Design review of a minibinder against a bacterial polymerase nucleotidyl transferase domain-containing protein

The target is a bacterial polymerase nucleotidyl transferase domain-containing protein, or one domain of it: MPTLCSNTLEKLSNRPRFEDFRRTVERIIAERGDEIAFMVLFGSMAKGTWMPYSDYDLLIGLNYDDGKRFIDRIGEFQLLLHTDADVFPYSKSEWQKMFREFHLLILEALDGGVVLVDDGSFAQMRLQFEKWLQEGIIQRKERGWKRVTTHTG

The starting minibinder is: MSRDEELVELAYEIIEEAKELFEDDYDAFISIDEIQYQFDKYLEEDDDDDDKARYVLLFIQIILRKIARGGPRAAVLFDPLRPEFEDLEPKLQQ

Predicted starting complex, target first:
């Protein structure tokens, strides 16, 4: 059972509809926690740039490959929501590929995301991400990231 | 044109409109762009889905919810589809 980062969650207490969001996070963990490698809030709610109408954007990485389509996973997780949220649930091989390929959504989560659940996988990706930034392999831009094409995996 | 094809065309129109509406809201734009990527992937990989209309409506609903929070424009797009969304909504709101 992954451990909820309660102190981190409480730092979001001034966001719109926070109590509904707390219940959503707690329900996801209760119903699906054994399948989850990480759950990370990203976007404006994570960055503190939210407006009253903003959504909670949740990146969810599974700890295995479930053989399901993305849309099937959204349907399953939507049944657990208590607030308007965008859920982005990926299988293990999917989020690993997204990371290797510098997928924008995962880079945004790594840069400014609030980690709610982590079995260690996200922390490891974040360490490598910070190394990429330090070495100049990727560079933050106003809208997105610049890659240096001389990188070899 | 089949109903599935009509819904796919509508989904792309709504996605494009959402990207224009949120052009200056980077975080909303990223979410919409990812939904479009996943929609493209669904259409490319699952051409034999008996429930295609239902899944396309789910993609539409996700985007329309974002547009609705930015103003009343989404109601114009949402209302003709309301009966179909209501069959979907009980599953999504629990």

All structures and changes in binding described here are computed predictions, not measurements.

Basically, phenylalanine in place of the binder's Glu34, with tyrosine in place of Phe59, pushes predicted binding downward. Glu34 hydrogen-bonds to target Tyr90 and His103. Phenylalanine reaches further hydrophobic residues, target Phe42 and Leu104, but cannot make those bonds, while position 59 stays against target Ile71. The lost polar contacts are a plausible cause, though neither substitution is isolated. The starting design remains the template, the best design so far and the basis for the next candidate.

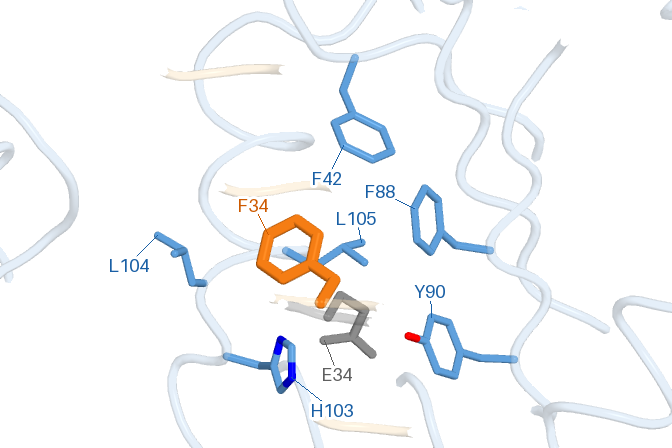
Phenylalanine (orange) in place of binder Glu34 (gray), with target residues including Phe88, Tyr90 and His103 in blue. Dashes in these pictures mark polar contacts in a single prediction; some don't hold up in repeat predictions, and the text doesn't count them.

With leucine in place of Ile30, affinity is expected to stay put. Both side chains rest against target Glu108, and leucine also reaches target Leu104, apparently to little benefit. Ile30 stays.

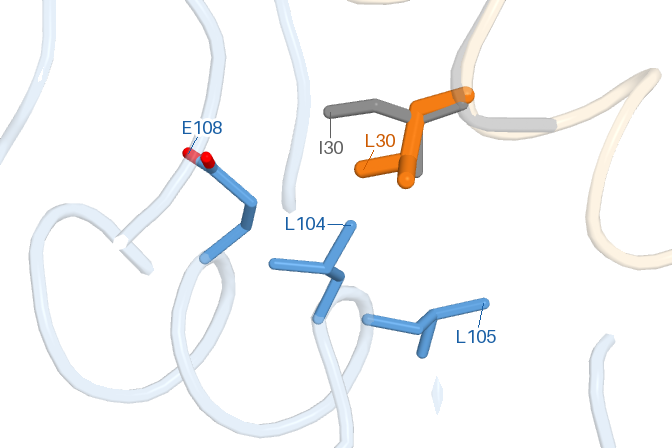
Leucine in place of Ile30, with target Leu104, Leu105 and Glu108.

Glutamate in place of Leu58 improves predicted binding. Like leucine, it lies against target Ile71, but it brings a negative charge near target Asp72, which would ordinarily be unfavorable. Elsewhere, binder Tyr42 gains contact with target Arg69, and binder Tyr55 settles against target Asp72. These adjustments may help, but the glutamate's own contacts do not explain the gain. Glu58 enters the template.

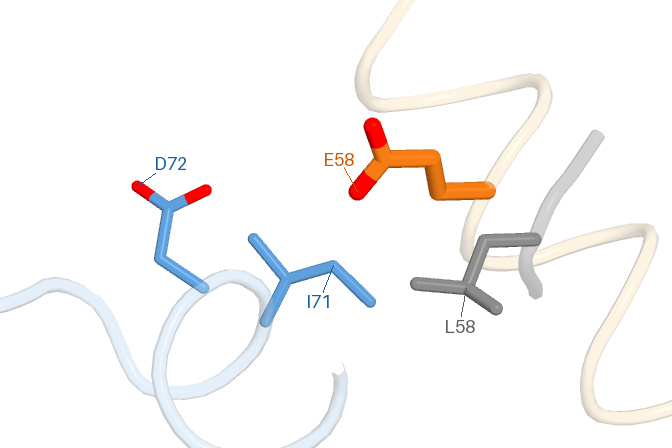
Glutamate in place of Leu58, with target Ile71 and Asp72.

Modelled binding strength with glycine in place of Asp46 seems level with the template's. This binder loop position loses its packing and salt bridge with target Arg69, so the bridge appears dispensable, perhaps because binder Asp49 also pairs with that arginine. The template is unchanged.

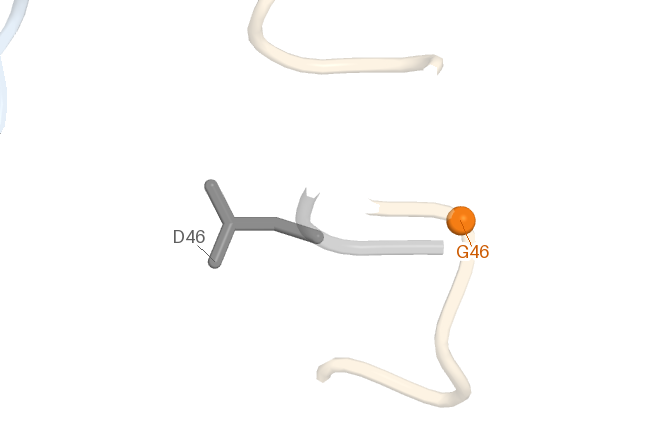
Glycine in place of Asp46, with the old binder overlaid on the new pose and no target residue near enough to draw.

For the candidate with asparagine in place of Lys41, the interface is predicted to bind no differently. The lysine, on helix 2, only grazes target Glu94, and asparagine makes no lasting contact, so there seems little to lose. Lys41 is kept.

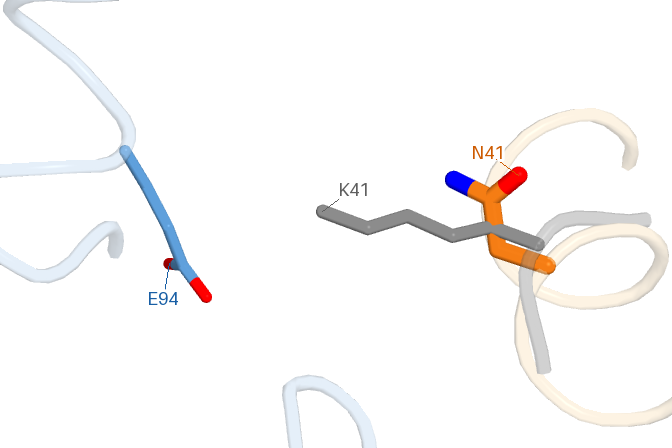
Asparagine in place of Lys41, with target Glu94.

If glutamine goes in place of Asp46, the template is expected to be matched as a binder. A neutral hydrogen bond to target Arg69 replaces the salt bridge, again suggesting that this position needs no charge. Asp46 stays.

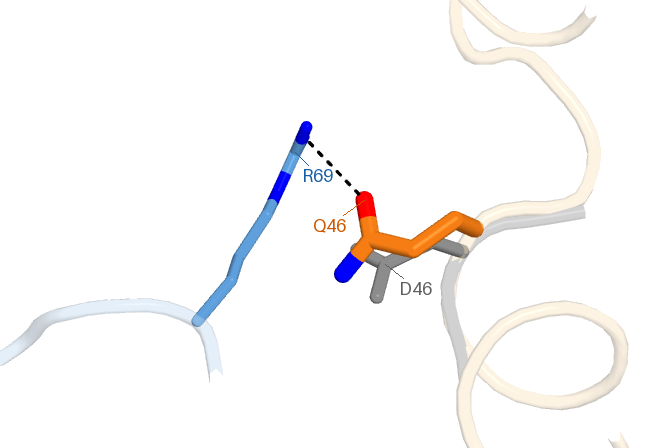
Glutamine in place of Asp46, with target Arg69.

Glycine in place of Asp24, with arginine in place of Tyr55, basically leaves predicted binding where it is. Loop position 24 has no stable target contact either way. On helix 3, Tyr55 hydrogen-bonds to target Arg69 and Asp72. Arginine preserves the packing there and forms a salt bridge with that aspartate, but sits near the positive charge of target Arg69, so attraction and repulsion may cancel. Neither substitution is adopted here.

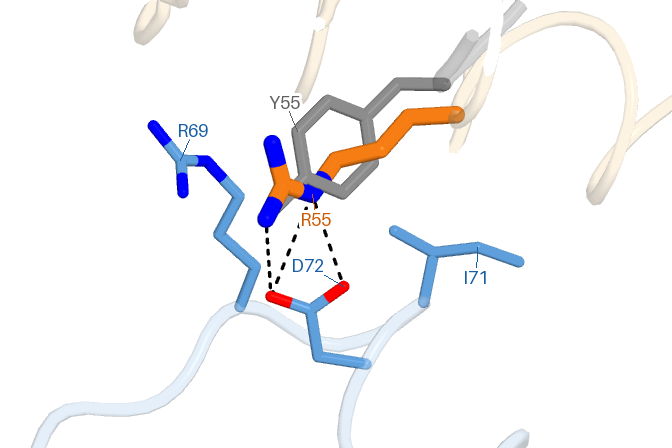
Arginine in place of Tyr55, with target Arg69, Ile71 and Asp72.

With arginine in place of both Tyr26 and Lys66, affinity is predicted to decrease. Tyr26, on helix 2, lies against target Glu108 and Arg143 and hydrogen-bonds to that glutamate and the backbone of target Gly144. Arginine pairs with the glutamate and bonds to the backbone of target Glu142 instead, but loses the ring's packing and approaches the like charge of target Lys47. On helix 3, Arg66 keeps the salt bridges to target Asp55 and Asp86 and adds target Asp57. Either substitution could be responsible, and both are dropped.

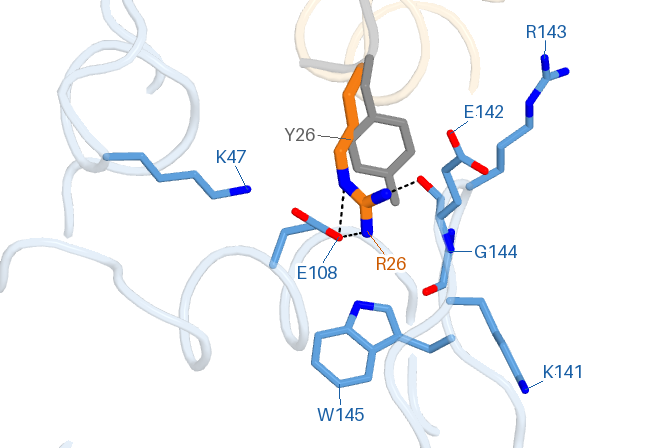
Arginine in place of Tyr26, with target residues including Lys47, Glu108, Glu142 and Arg143.

Tyrosine in place of Glu34, with leucine in place of Gln38, greatly weakens predicted binding. In the template, Glu34 bonds to target Tyr90 and His103, and Gln38, a turn along helix 2, touches target Phe70. The candidate cannot be placed reliably on the target, so its contacts are unknown. A bulky ring may fit poorly at position 34, but leucine could also contribute. The template stands.

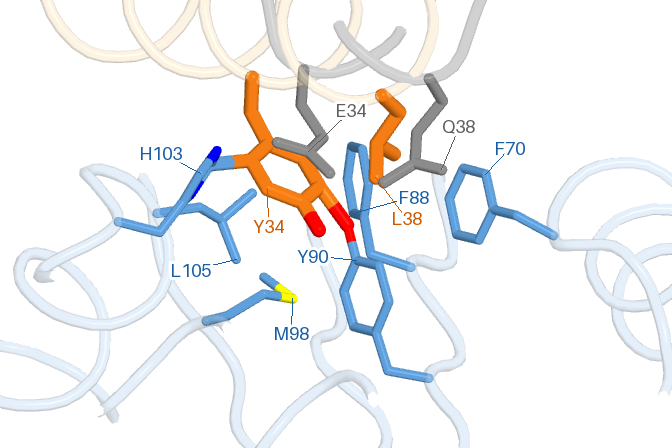
Tyrosine in place of Glu34 and leucine in place of Gln38, with target residues including Phe70, Phe88, Tyr90 and His103.

Computed binding strength with arginine in place of Tyr55 and leucine in place of Ile62 seems higher than the template's. Arg55 again trades hydrogen bonds for a salt bridge to target Asp72. Further along helix 3, Ile62 touches target Ile74, whereas leucine spans target Ile71 and Ile74. Binder Lys66 also gains a salt bridge to target Asp57. Since the earlier candidate with Arg55 shows no gain, a better hydrophobic fit by leucine is a reasonable inference, though it is not tested alone. Both substitutions join the template.

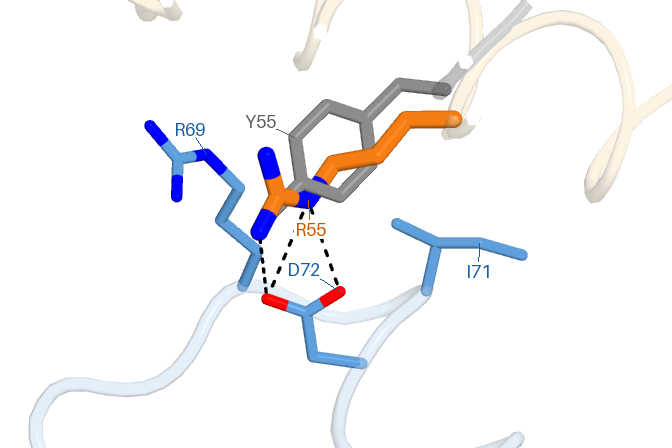
Arginine in place of Tyr55, with target Arg69, Ile71 and Asp72.

For the candidate with arginine in place of Lys66 and tyrosine in place of Phe85, the modelled interface binds worse. Lys66 pairs with target Asp55, Asp57 and Asp86, and arginine loses the link to Asp57. Loop position 85 makes no persistent target contact with either ring, so suspicion falls on Arg66. Neither is kept.

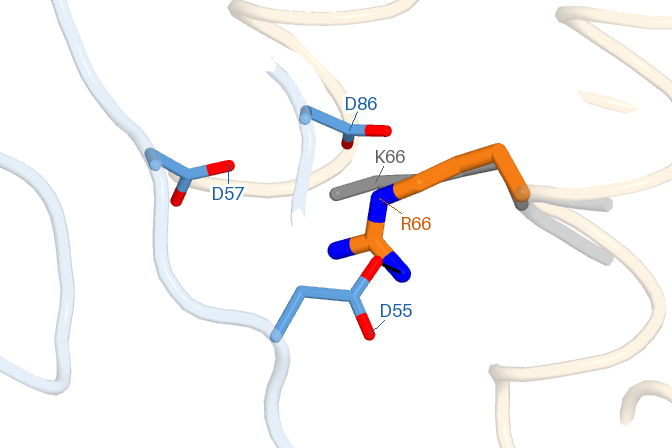
Arginine in place of Lys66, with target Asp55, Asp57 and Asp86.

If arginine goes in place of both Tyr26 and Lys66 on the updated template, the template is predicted to remain the better binder. Position 26 again loses its aromatic packing and nears target Lys47, while Arg66 gives up target Asp57. Binder Asp27 also loses its salt bridge to target Lys47, and binder Ser31 its contacts with target Asp57 and Phe88. A new bridge from binder Asp24 to target Arg143 apparently cannot compensate, and the pair is set aside.

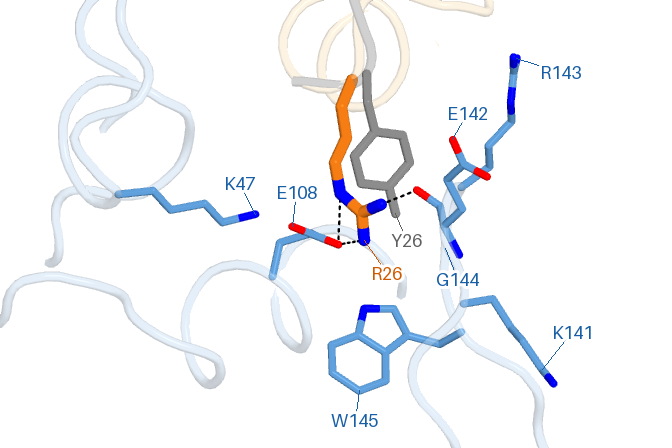
Arginine in place of Tyr26, with target residues including Lys47, Glu108, Arg143 and Gly144.

Basically, valine in place of Leu92 moves predicted binding neither way. Neither residue engages the target from this position on helix 5, which probably explains the indifference. Leu92 stays.

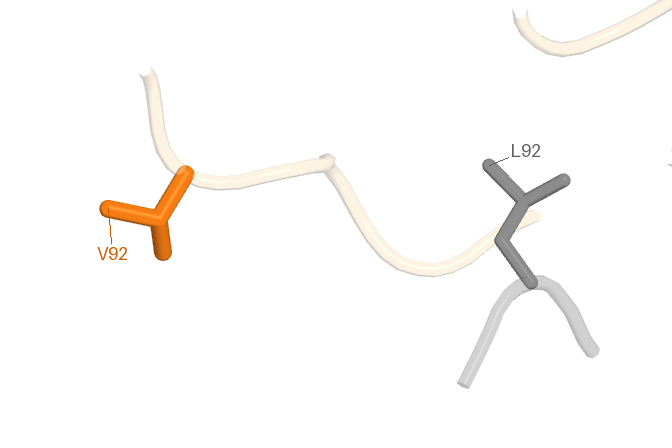
Valine in place of Leu92, with the old binder overlaid on the new pose and no target residue near enough to draw.

With arginine in place of Lys66 as the sole substitution, affinity is expected to decrease. Here arginine retains the salt bridges to target Asp55, Asp57 and Asp86, but the binder's own Arg69 loses its bridge to target Asp84. As charge is conserved, the broader guanidinium group may fit this acidic cluster less well than lysine's compact amine. That reading suits every candidate carrying Arg66, and leaves the cost of replacing binder Tyr26 uncertain. Lys66 is retained.

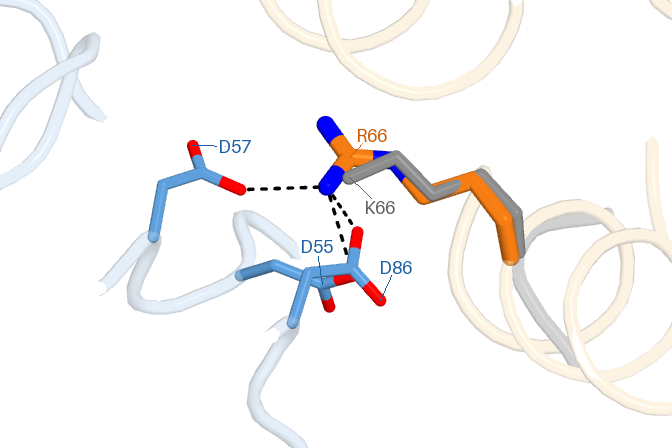
Arginine in place of Lys66, with target Asp55, Asp57 and Asp86.

Lysine in place of Glu89 has no appreciable effect on predicted binding. The charge reversal falls on helix 5, where neither side chain holds a contact with the target. The template keeps Glu89.

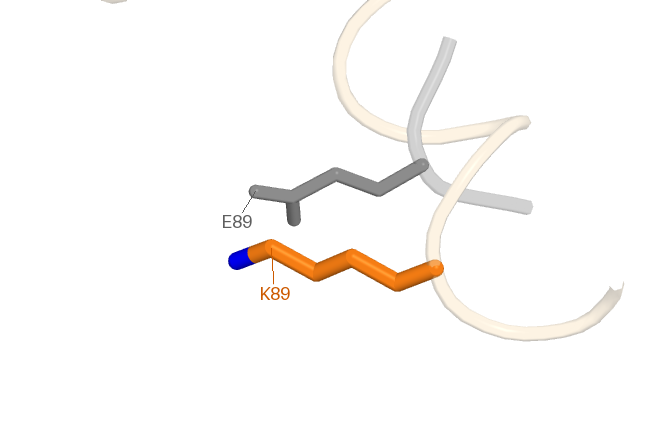
Lysine in place of Glu89, with the old binder overlaid on the new pose and no target residue near enough to draw.

Predicted binding strength with alanine in place of Ser31 seems level with the template's. Alanine still touches target Phe88 from helix 2 but cannot hydrogen-bond to target Asp57, while binder Ile30 gains contact with target Leu104. The hydroxyl appears optional, though Ser31 stays.

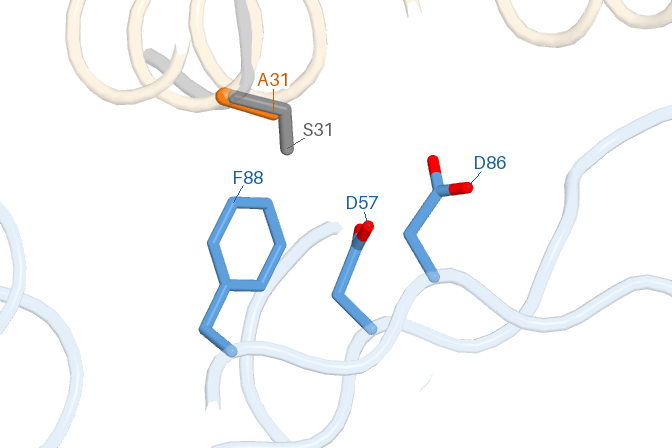
Alanine in place of Ser31, with target Asp57, Asp86 and Phe88.

For the candidate with lysine in place of Glu34 and serine in place of Phe59, the interface is predicted to bind far worse. No dependable bound arrangement emerges, so only the old contacts offer clues. Lysine reverses the charge facing target Tyr90 and His103, and serine removes the ring covering target Ile71. Either could be damaging, and neither is carried forward.

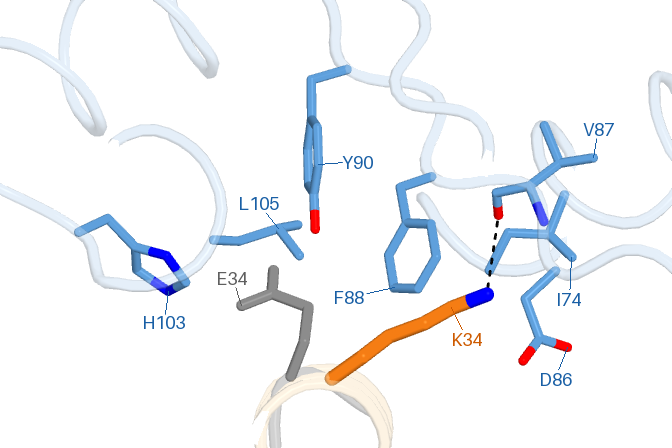
Lysine in place of Glu34, with target residues including Phe88, Tyr90, His103 and Leu105.

The best design overall carries Arg55, Glu58 and Leu62, has a confidently modelled interface, and is predicted to bind better than the start: MSRDEELVELAYEIIEEAKELFEDDYDAFISIDEIQYQFDKYLEEDDDDDDKARRVLEFIQLILRKIARGGPRAAVLFDPLRPEFEDLEPKLQQ

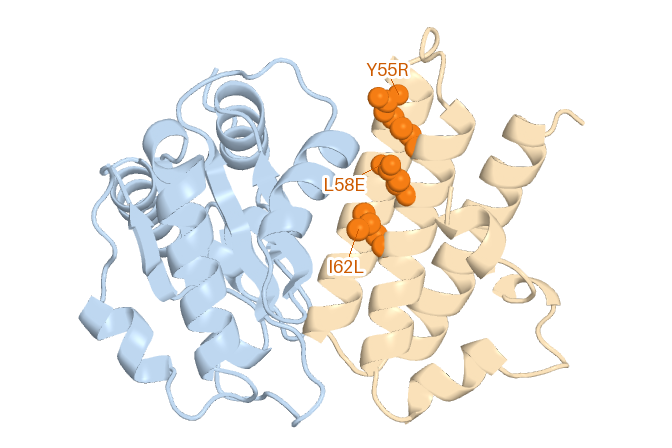
The final complex, with the target pale blue, the binder pale orange and the side chains that differ from the start as orange spheres.

The predictions favor a binder that engages this target through helices 2 and 3. On helix 3, they prefer lysine at 66 against target Asp55, Asp57 and Asp86, with binder Arg69 beside it on the same acidic surface. They also favor glutamate at 58, for unclear reasons, and the combination of Arg55 facing target Asp72 with hydrophobic Leu62 across target Ile71 and Ile74. On evidence from paired substitutions only, they favor keeping the ring of Phe59 and, on helix 2, the aromatic Tyr26 against target Glu108 and Arg143 and the hydrogen-bonding Glu34 against target Tyr90 and His103.

Binder positions 24, 30, 31, 41, 46, 89 and 92 appear tolerant of the substitutions tried. The predictions argue most directly against arginine at 66 and, less cleanly, against an aromatic or positive side chain at 34, the position altered in both candidates with the largest predicted losses.